# Designing a minibinder against IraP

The target is the anti-adapter protein IraP.

Target sequence: MKNLIAELLVKLAQKEEEAKELTVQVEALEIVVTALLRHMEHDAQQALIQDIEQAIDQVTPCPPVNDHDAMLLQQYLKKLLRHPRS

Starting binder: NPRVPRLRRRVFRLQRSFYDQLGRVLLEMPRDRERARRMMERVHRRYERILREFQRQLEEAPPEEREAFEEAIRTVALLIWQAEIVLHVLNN

A model of the two together, with the target as the first chain:
Amino acid sequence: MKNLIAELLVKLAQKEEEAKELTVQVEALEIVVTALLRHMEHDAQQALIQDIEQAIDQVTPCPPVNDHDAMLLQQYLKKLLRHPRS
Amino acid sequence: NPRVPRLRRRVFRLQRSFYDQLGRVLLEMPRDRERARRMMERVHRRYERILREFQRQLEEAPPEEREAFEEAIRTVALLIWQAEIVLHVLNN
Repeated sequence: MKNLIAELLVKLAQKEEEAKELTVQVEALEIVVTALLRHMEHDAQQALIQDIEQAIDQVTPCPPVNDHDAMLLQQYLKKLLRHPRS
Repeated sequence: NPRVPRLRRRVFRLQRSFYDQLGRVLLEMPRDRERARRMMERVHRRYERILREFQRQLEEAPPEEREAFEEAIRTVALLIWQAEIVLHVLNN
């Protein structure tokens, strides 16, 4: 009998469902952000991108944020802001 | 006592609520930048209070709960940092 194993599997399924929920929410936000950027005039879009990049460089992470999470957030923000020219 | 599962569900709900409110801020930005700033400031203040609450609870937490509170604190701190980045942009 492995009652503990069954409990762990239920908790894992719950964590997987929560992760899917947040992923869908983030994907919805990405769609909204992309649409907003595409509807901006080019100069306004570039100014906004520069403002966000400046904020990433100047805003100190809230103190308990670890170095790994800070690096990941910065990487994803910079990736999102860089659009291929085609 | 299932305090750890309740804490983790609360943190999940805080993450979900944060991104819901962030979406509303981003949509408000082109309509009324000053209102968007006030919306994000309210979110920022609320999550700072929650962070301080979790930090107090960590100080009194038994050993078996400490990892869960440290995890919650790191998660909320990352949300606060995102709010601070958005506020920096809105304040320019």

All structures and binding effects described here are predicted by computation, not measured in a laboratory.

## Two helices of the binder

Binder R74 touches target N66, while binder W81 lies against target P61, V65, A70, L73 and Q74 and hydrogen-bonds to the V59 backbone. What do R74K and W81E do together?

Prediction: The modelled interaction gets weaker, and the starting binder remains the incumbent, the best design so far. The binder cannot be placed reliably, so its new contacts are unknown. Glutamate probably suits this largely nonpolar patch poorly.

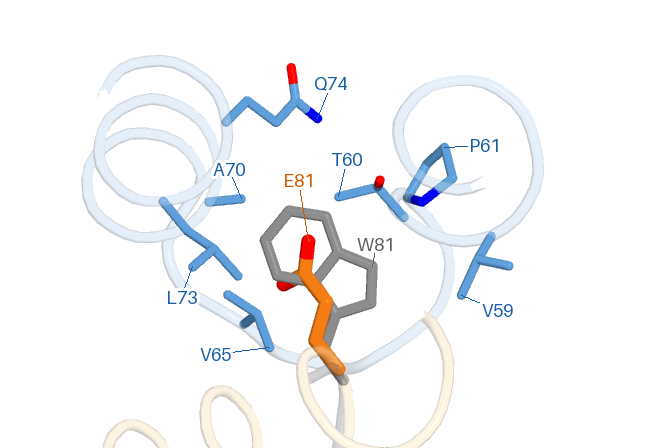
W81E near target V59, P61 and L73, with the old side chain gray, the new one orange and target residues blue. In every panel, a dashed line is a polar contact in that particular model; only those that persist from model to model count as bonds in the text.

Binder R16 forms a salt bridge with target E21 and a backbone hydrogen bond with Q25. How does R16K compare?

Prediction: Computed binding is about the same, and R16 stays. Lysine keeps both bonds and rests against E21, suggesting that either long, positive side chain serves.

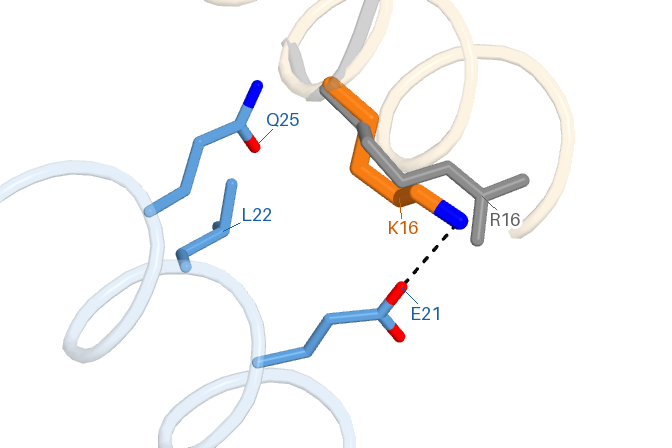
R16K beside target E21, L22 and Q25.

Binder F12 contacts target E18, E21 and L22, whereas M29 has no steady partner. What follows from F12Y and M29Y?

Prediction: The modelled interface improves, making this the incumbent. Y12 keeps E18 and L22 and hydrogen-bonds to E21, while Y29 only grazes target L48. Binder R16 adds contact with L22 and another hydrogen bond to Q25. The Y12 hydroxyl plausibly helps, though the two mutations are not separated.

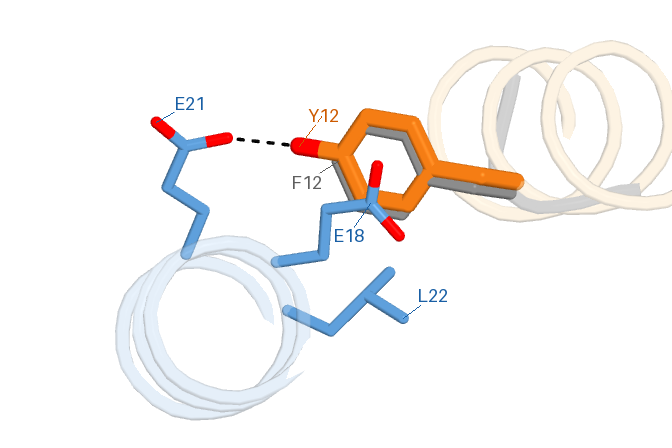
F12Y beside target E18, E21 and L22.

Binder W81 now touches target P61, A70, L73 and Q74, still bonding to the V59 backbone. What about W81Y?

Prediction: This design is predicted to bind better and becomes the incumbent. Y81 lies against target V59, T60, P61, A70 and L73 and hydrogen-bonds to Q74. Nearby, binder A77 shifts from target C62 to P64 and V65. Tyrosine seems to cover the nonpolar patch while reaching a polar partner at its edge.

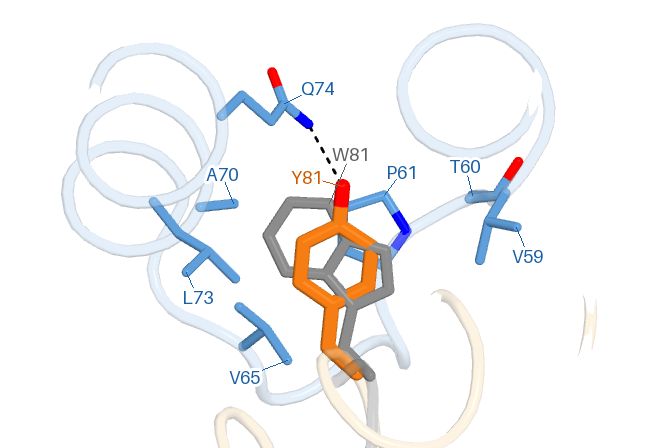
W81Y among target V59, P61, A70, L73 and Q74.

Binder R8 sits near the like-charged target K15, and binder Q82 touches target L73. What is the effect of R8E with Q82M?

Prediction: Computed binding goes up, and both mutations carry forward. E8 forms a salt bridge with K15, M82 keeps the L73 contact, and binder Y19 gains target L22 and V26. Turning repulsion into attraction could help, as could giving leucine a nonpolar neighbor.

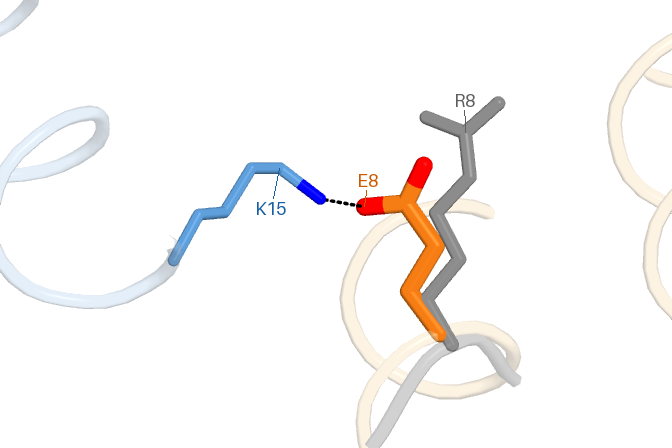
R8E beside target K15.

## The aromatic contacts and their neighbors

Binder Y19 covers target L22, Q25, V26 and L29. Binder Y81 contacts target V59, P61, A70 and L73 and bonds to Q74. How do Y19F and Y81L fare?

Prediction: The pair is expected to reduce affinity, so both tyrosines stay. F19 loses L22, and L81 gains V65 but gives up V59 and the Q74 bond. Either loss could be responsible.

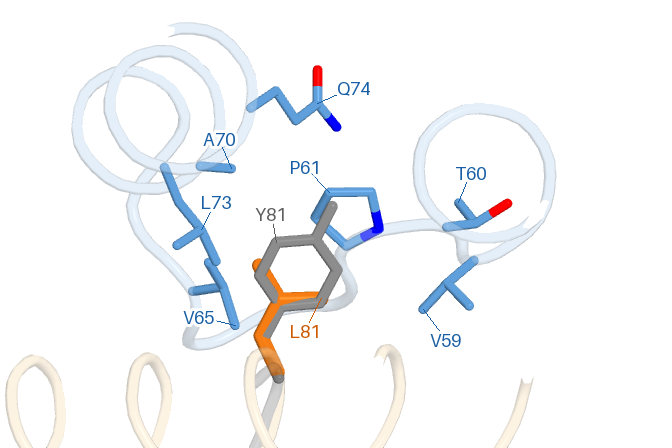
Y81L among target V59, P61, V65, L73 and Q74.

Binder Y12 touches target E18 and L22 and bonds to E21, while binder L78 touches target D69. What happens with Y12D and L78F?

Prediction: The modelled interface deteriorates, and the incumbent stands. F78 adds target L73, but D12 puts a negative charge beside E18 and loses L22 and E21. Binder Q15 and R16 also lose L22. Repulsion and poorer packing probably outweigh the added contact.

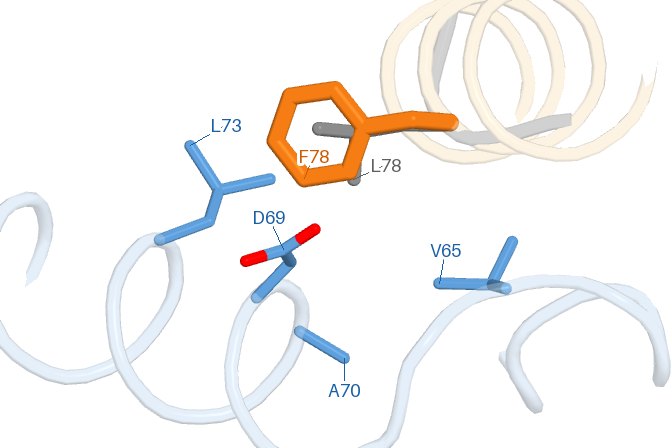
L78F near target V65, D69, A70 and L73.

Binder Q15 touches target L22, R16 engages E21, L22 and Q25, L78 touches D69, and Y81 bonds to Q74. What do Q15M, R16S, L78K and Y81F do together?

Prediction: The modelled interaction gets much weaker, and none is kept. M15 retains L22, and K78 gains a salt bridge with D69. However, S16 loses E21 and L22, and F81 packs broadly but cannot hydrogen-bond to Q74. These losses are plausible causes, though the four mutations cannot be weighed separately.

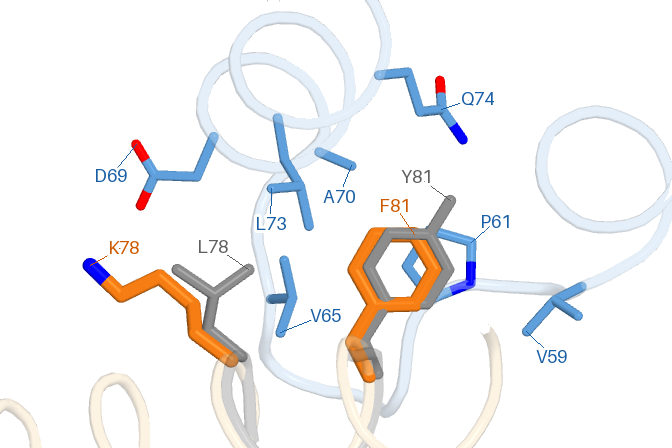
Y81F and L78K near target V65, D69, L73 and Q74.

## Along the target's helices

Binder L26 only brushes target L29, V33 and L36. Binder H88 contacts target Q54, A55 and V59 and bonds to Q58. What comes of L26I and H88S?

Prediction: The pair is expected to enhance affinity and gives a new incumbent. I26 settles against V33, S88 touches only A55, and binder I85 gains V59. Better nonpolar packing may compensate for the lost histidine contacts, but the cause is unclear.

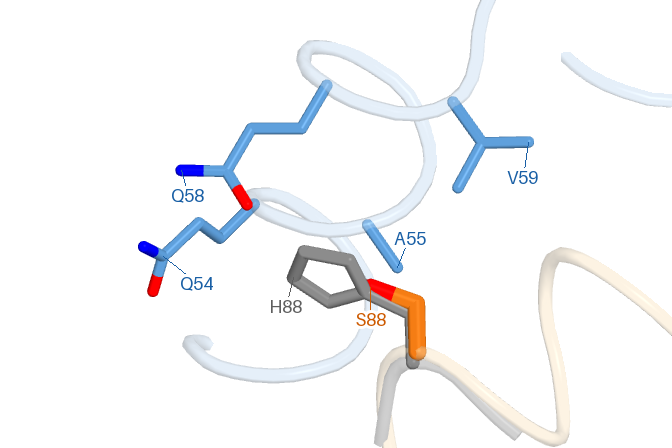
H88S near target Q54, A55, Q58 and V59.

Binder Y12 still contacts target E18 and L22 and bonds to E21. How does Y12W compare?

Prediction: Computed binding hardly changes, so Y12 stays. W12 touches all three residues and hydrogen-bonds to the E18 backbone. Either ring apparently supplies both packing and a hydrogen bond.

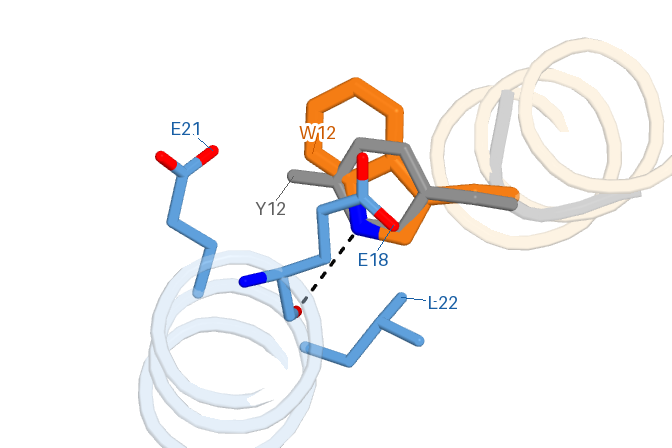
Y12W beside target E18, E21 and L22.

Binder E8 pairs with target K15, and binder Q15 touches target L22. What about E8G and Q15Y?

Prediction: This design is predicted to bind worse and is set aside. G8 loses the salt bridge, Y15 adds no new partner, and binder Y19 loses L22. The missing charge pair may matter, as may glycine's tendency to loosen helices.

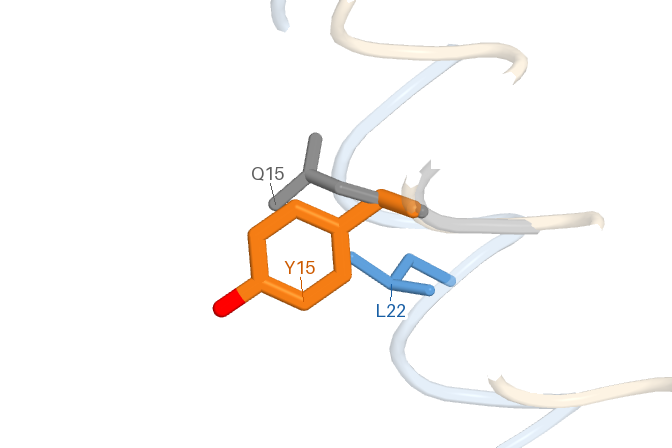
Q15Y beside target L22.

## The target's loop and acidic residues

Binder R16 engages target E21, L22 and Q25, and binder A77 sits against target P64 and V65. What follows from R16L and A77V?

Prediction: Computed binding goes down sharply, leaving the incumbent in place. L16 keeps L22 and the backbone bond to Q25, but loses the E21 salt bridge and the other Q25 bond. V77 trades P64 for P63. Lost charge pairing is a likely cost, and valine may also crowd the loop.

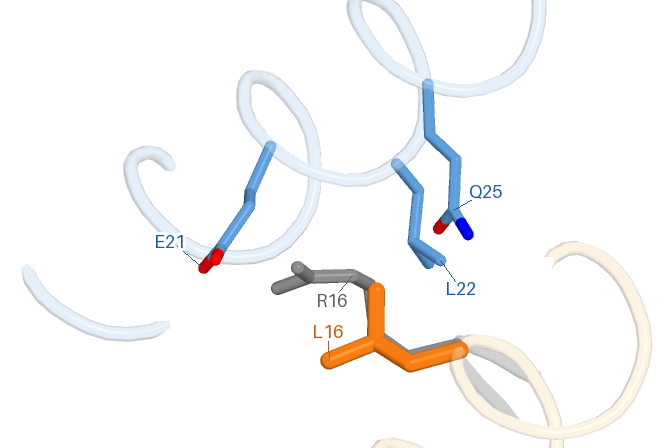
R16L beside target E21, L22 and Q25.

Binder R74 now only grazes target N66, while A77 touches P64 and V65. How do R74K and A77K fare?

Prediction: The modelled interaction gets weaker, and neither is kept. K74 forms a salt bridge with target D69, which binder L78 no longer touches. K77 spans target C62 to V65 and bonds to the P63 backbone. These added contacts do not explain the decline, though confining a charge against the loop may be costly.

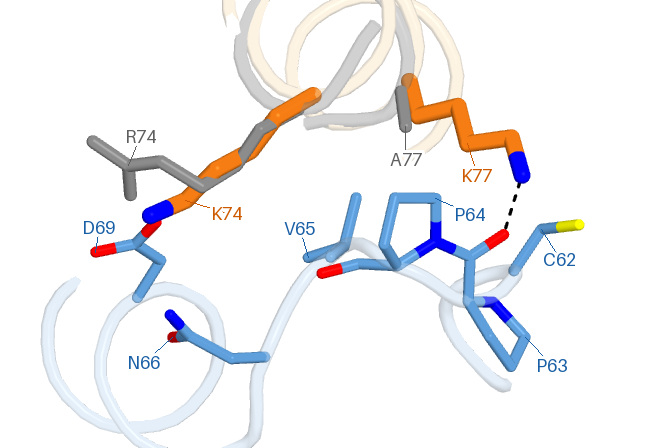
A77K and R74K beside target C62 to N66 and D69.

Binder Y12 lies against target L22, between the acidic E18 and E21. What does Y12R do?

Prediction: The modelled interface deteriorates, so Y12 remains. R12 forms a salt bridge with E18 but loses L22 and E21, and binder Q15 and R16 lose L22 too. Complementary charge apparently cannot replace the ring's packing.

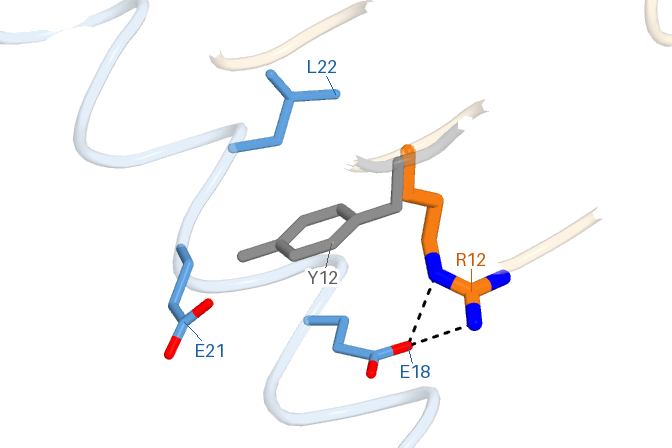
Y12R beside target E18, E21 and L22.

## Across the interface

Binder S88 touches target A55, while binder P2, E34 and I80 have no steady partners. What is the effect of P2R, E34A, I80V and S88Q?

Prediction: The modelled interaction gets stronger, and all four enter the incumbent. Q88 keeps A55, adds V59 and hydrogen-bonds to Q58, while binder Y81 gains target V65. Glutamine's reach is a plausible reason, but the other three mutations, still without steady contacts, could act indirectly.

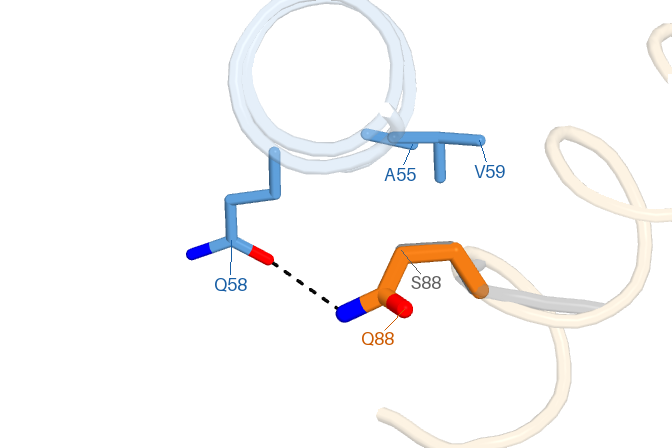
S88Q beside target A55, Q58 and V59.

Binder Y19 covers target L22, Q25, V26 and L29, and binder R74 now touches target N66 and pairs with D69. What happens with Y19F and R74Y?

Prediction: This design is predicted to bind worse and is dropped. F19 again loses L22. Y74 hydrogen-bonds to N66 and D69 but forfeits the salt bridge, while binder L51 and A77 lose target P64. The new bonds may not repay those losses.

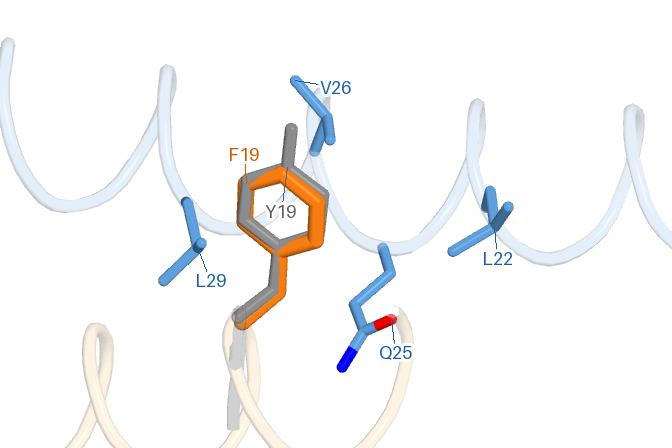
Y19F beside target L22, Q25, V26 and L29.

Binder Y12 and R16 both engage target E21 and L22, L78 touches D69, and N92 bonds to D51. What comes of Y12N, R16K, L78Y and N92H?

Prediction: The combination is expected to reduce affinity greatly, so the incumbent stands. N12 touches only target E18, and K16 keeps E21 but loses L22. Y78 adds target L73, H92 keeps D51, and binder R74 loses its salt bridge. Since R16K alone made little difference earlier, the missing ring at position 12 is a likelier cause, though not an isolated one.

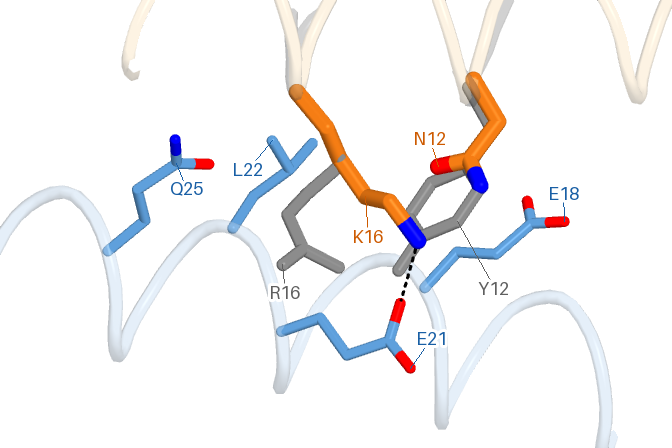
R16K and Y12N beside target E18, E21, L22 and Q25.

## What IraP wants from a binder

The best design is the one that introduced S88Q. It has a confidently modelled interface and is predicted to bind far better than the starting binder.

Its sequence: NRRVPRLERRVYRLQRSFYDQLGRVILEYPRDRARARRMMERVHRRYERILREFQRQLEEAPPEEREAFEEAIRTVALLVYMAEIVLQVLNN

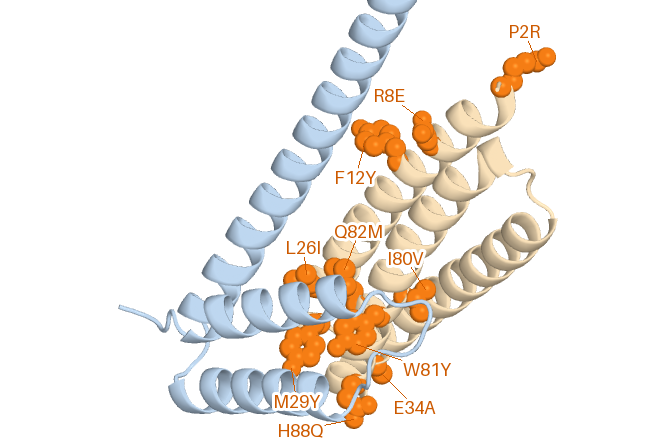
The final complex, with the target pale blue, the binder pale orange and side chains that differ from the start as orange spheres.

On the binder's first helix, the predictions favor tyrosine or tryptophan at 12 and a long, positive side chain at 16, both facing target E21. Binder Y19 covers target L22 to L29, with I26 and L27 meeting V33 and V32. An acidic residue at 8 suits target K11 and K15.

On the third helix, they favor tyrosine at 81, covering the patch around target P61 and L73 and bonding to Q74. Around it, the best design has a small A77 against the target's loop, R74 and L78 at D69, nonpolar M82 and I85 at L73 and V59, and Q88 reaching Q58.

The predictions argue against losing the ring at 12, even for a salt bridge. With less certainty, because these mutations came in groups, they also disfavor neutralizing 8 or 16, replacing Y19, enlarging 77, substituting L78, or putting glutamate, leucine or phenylalanine at 81.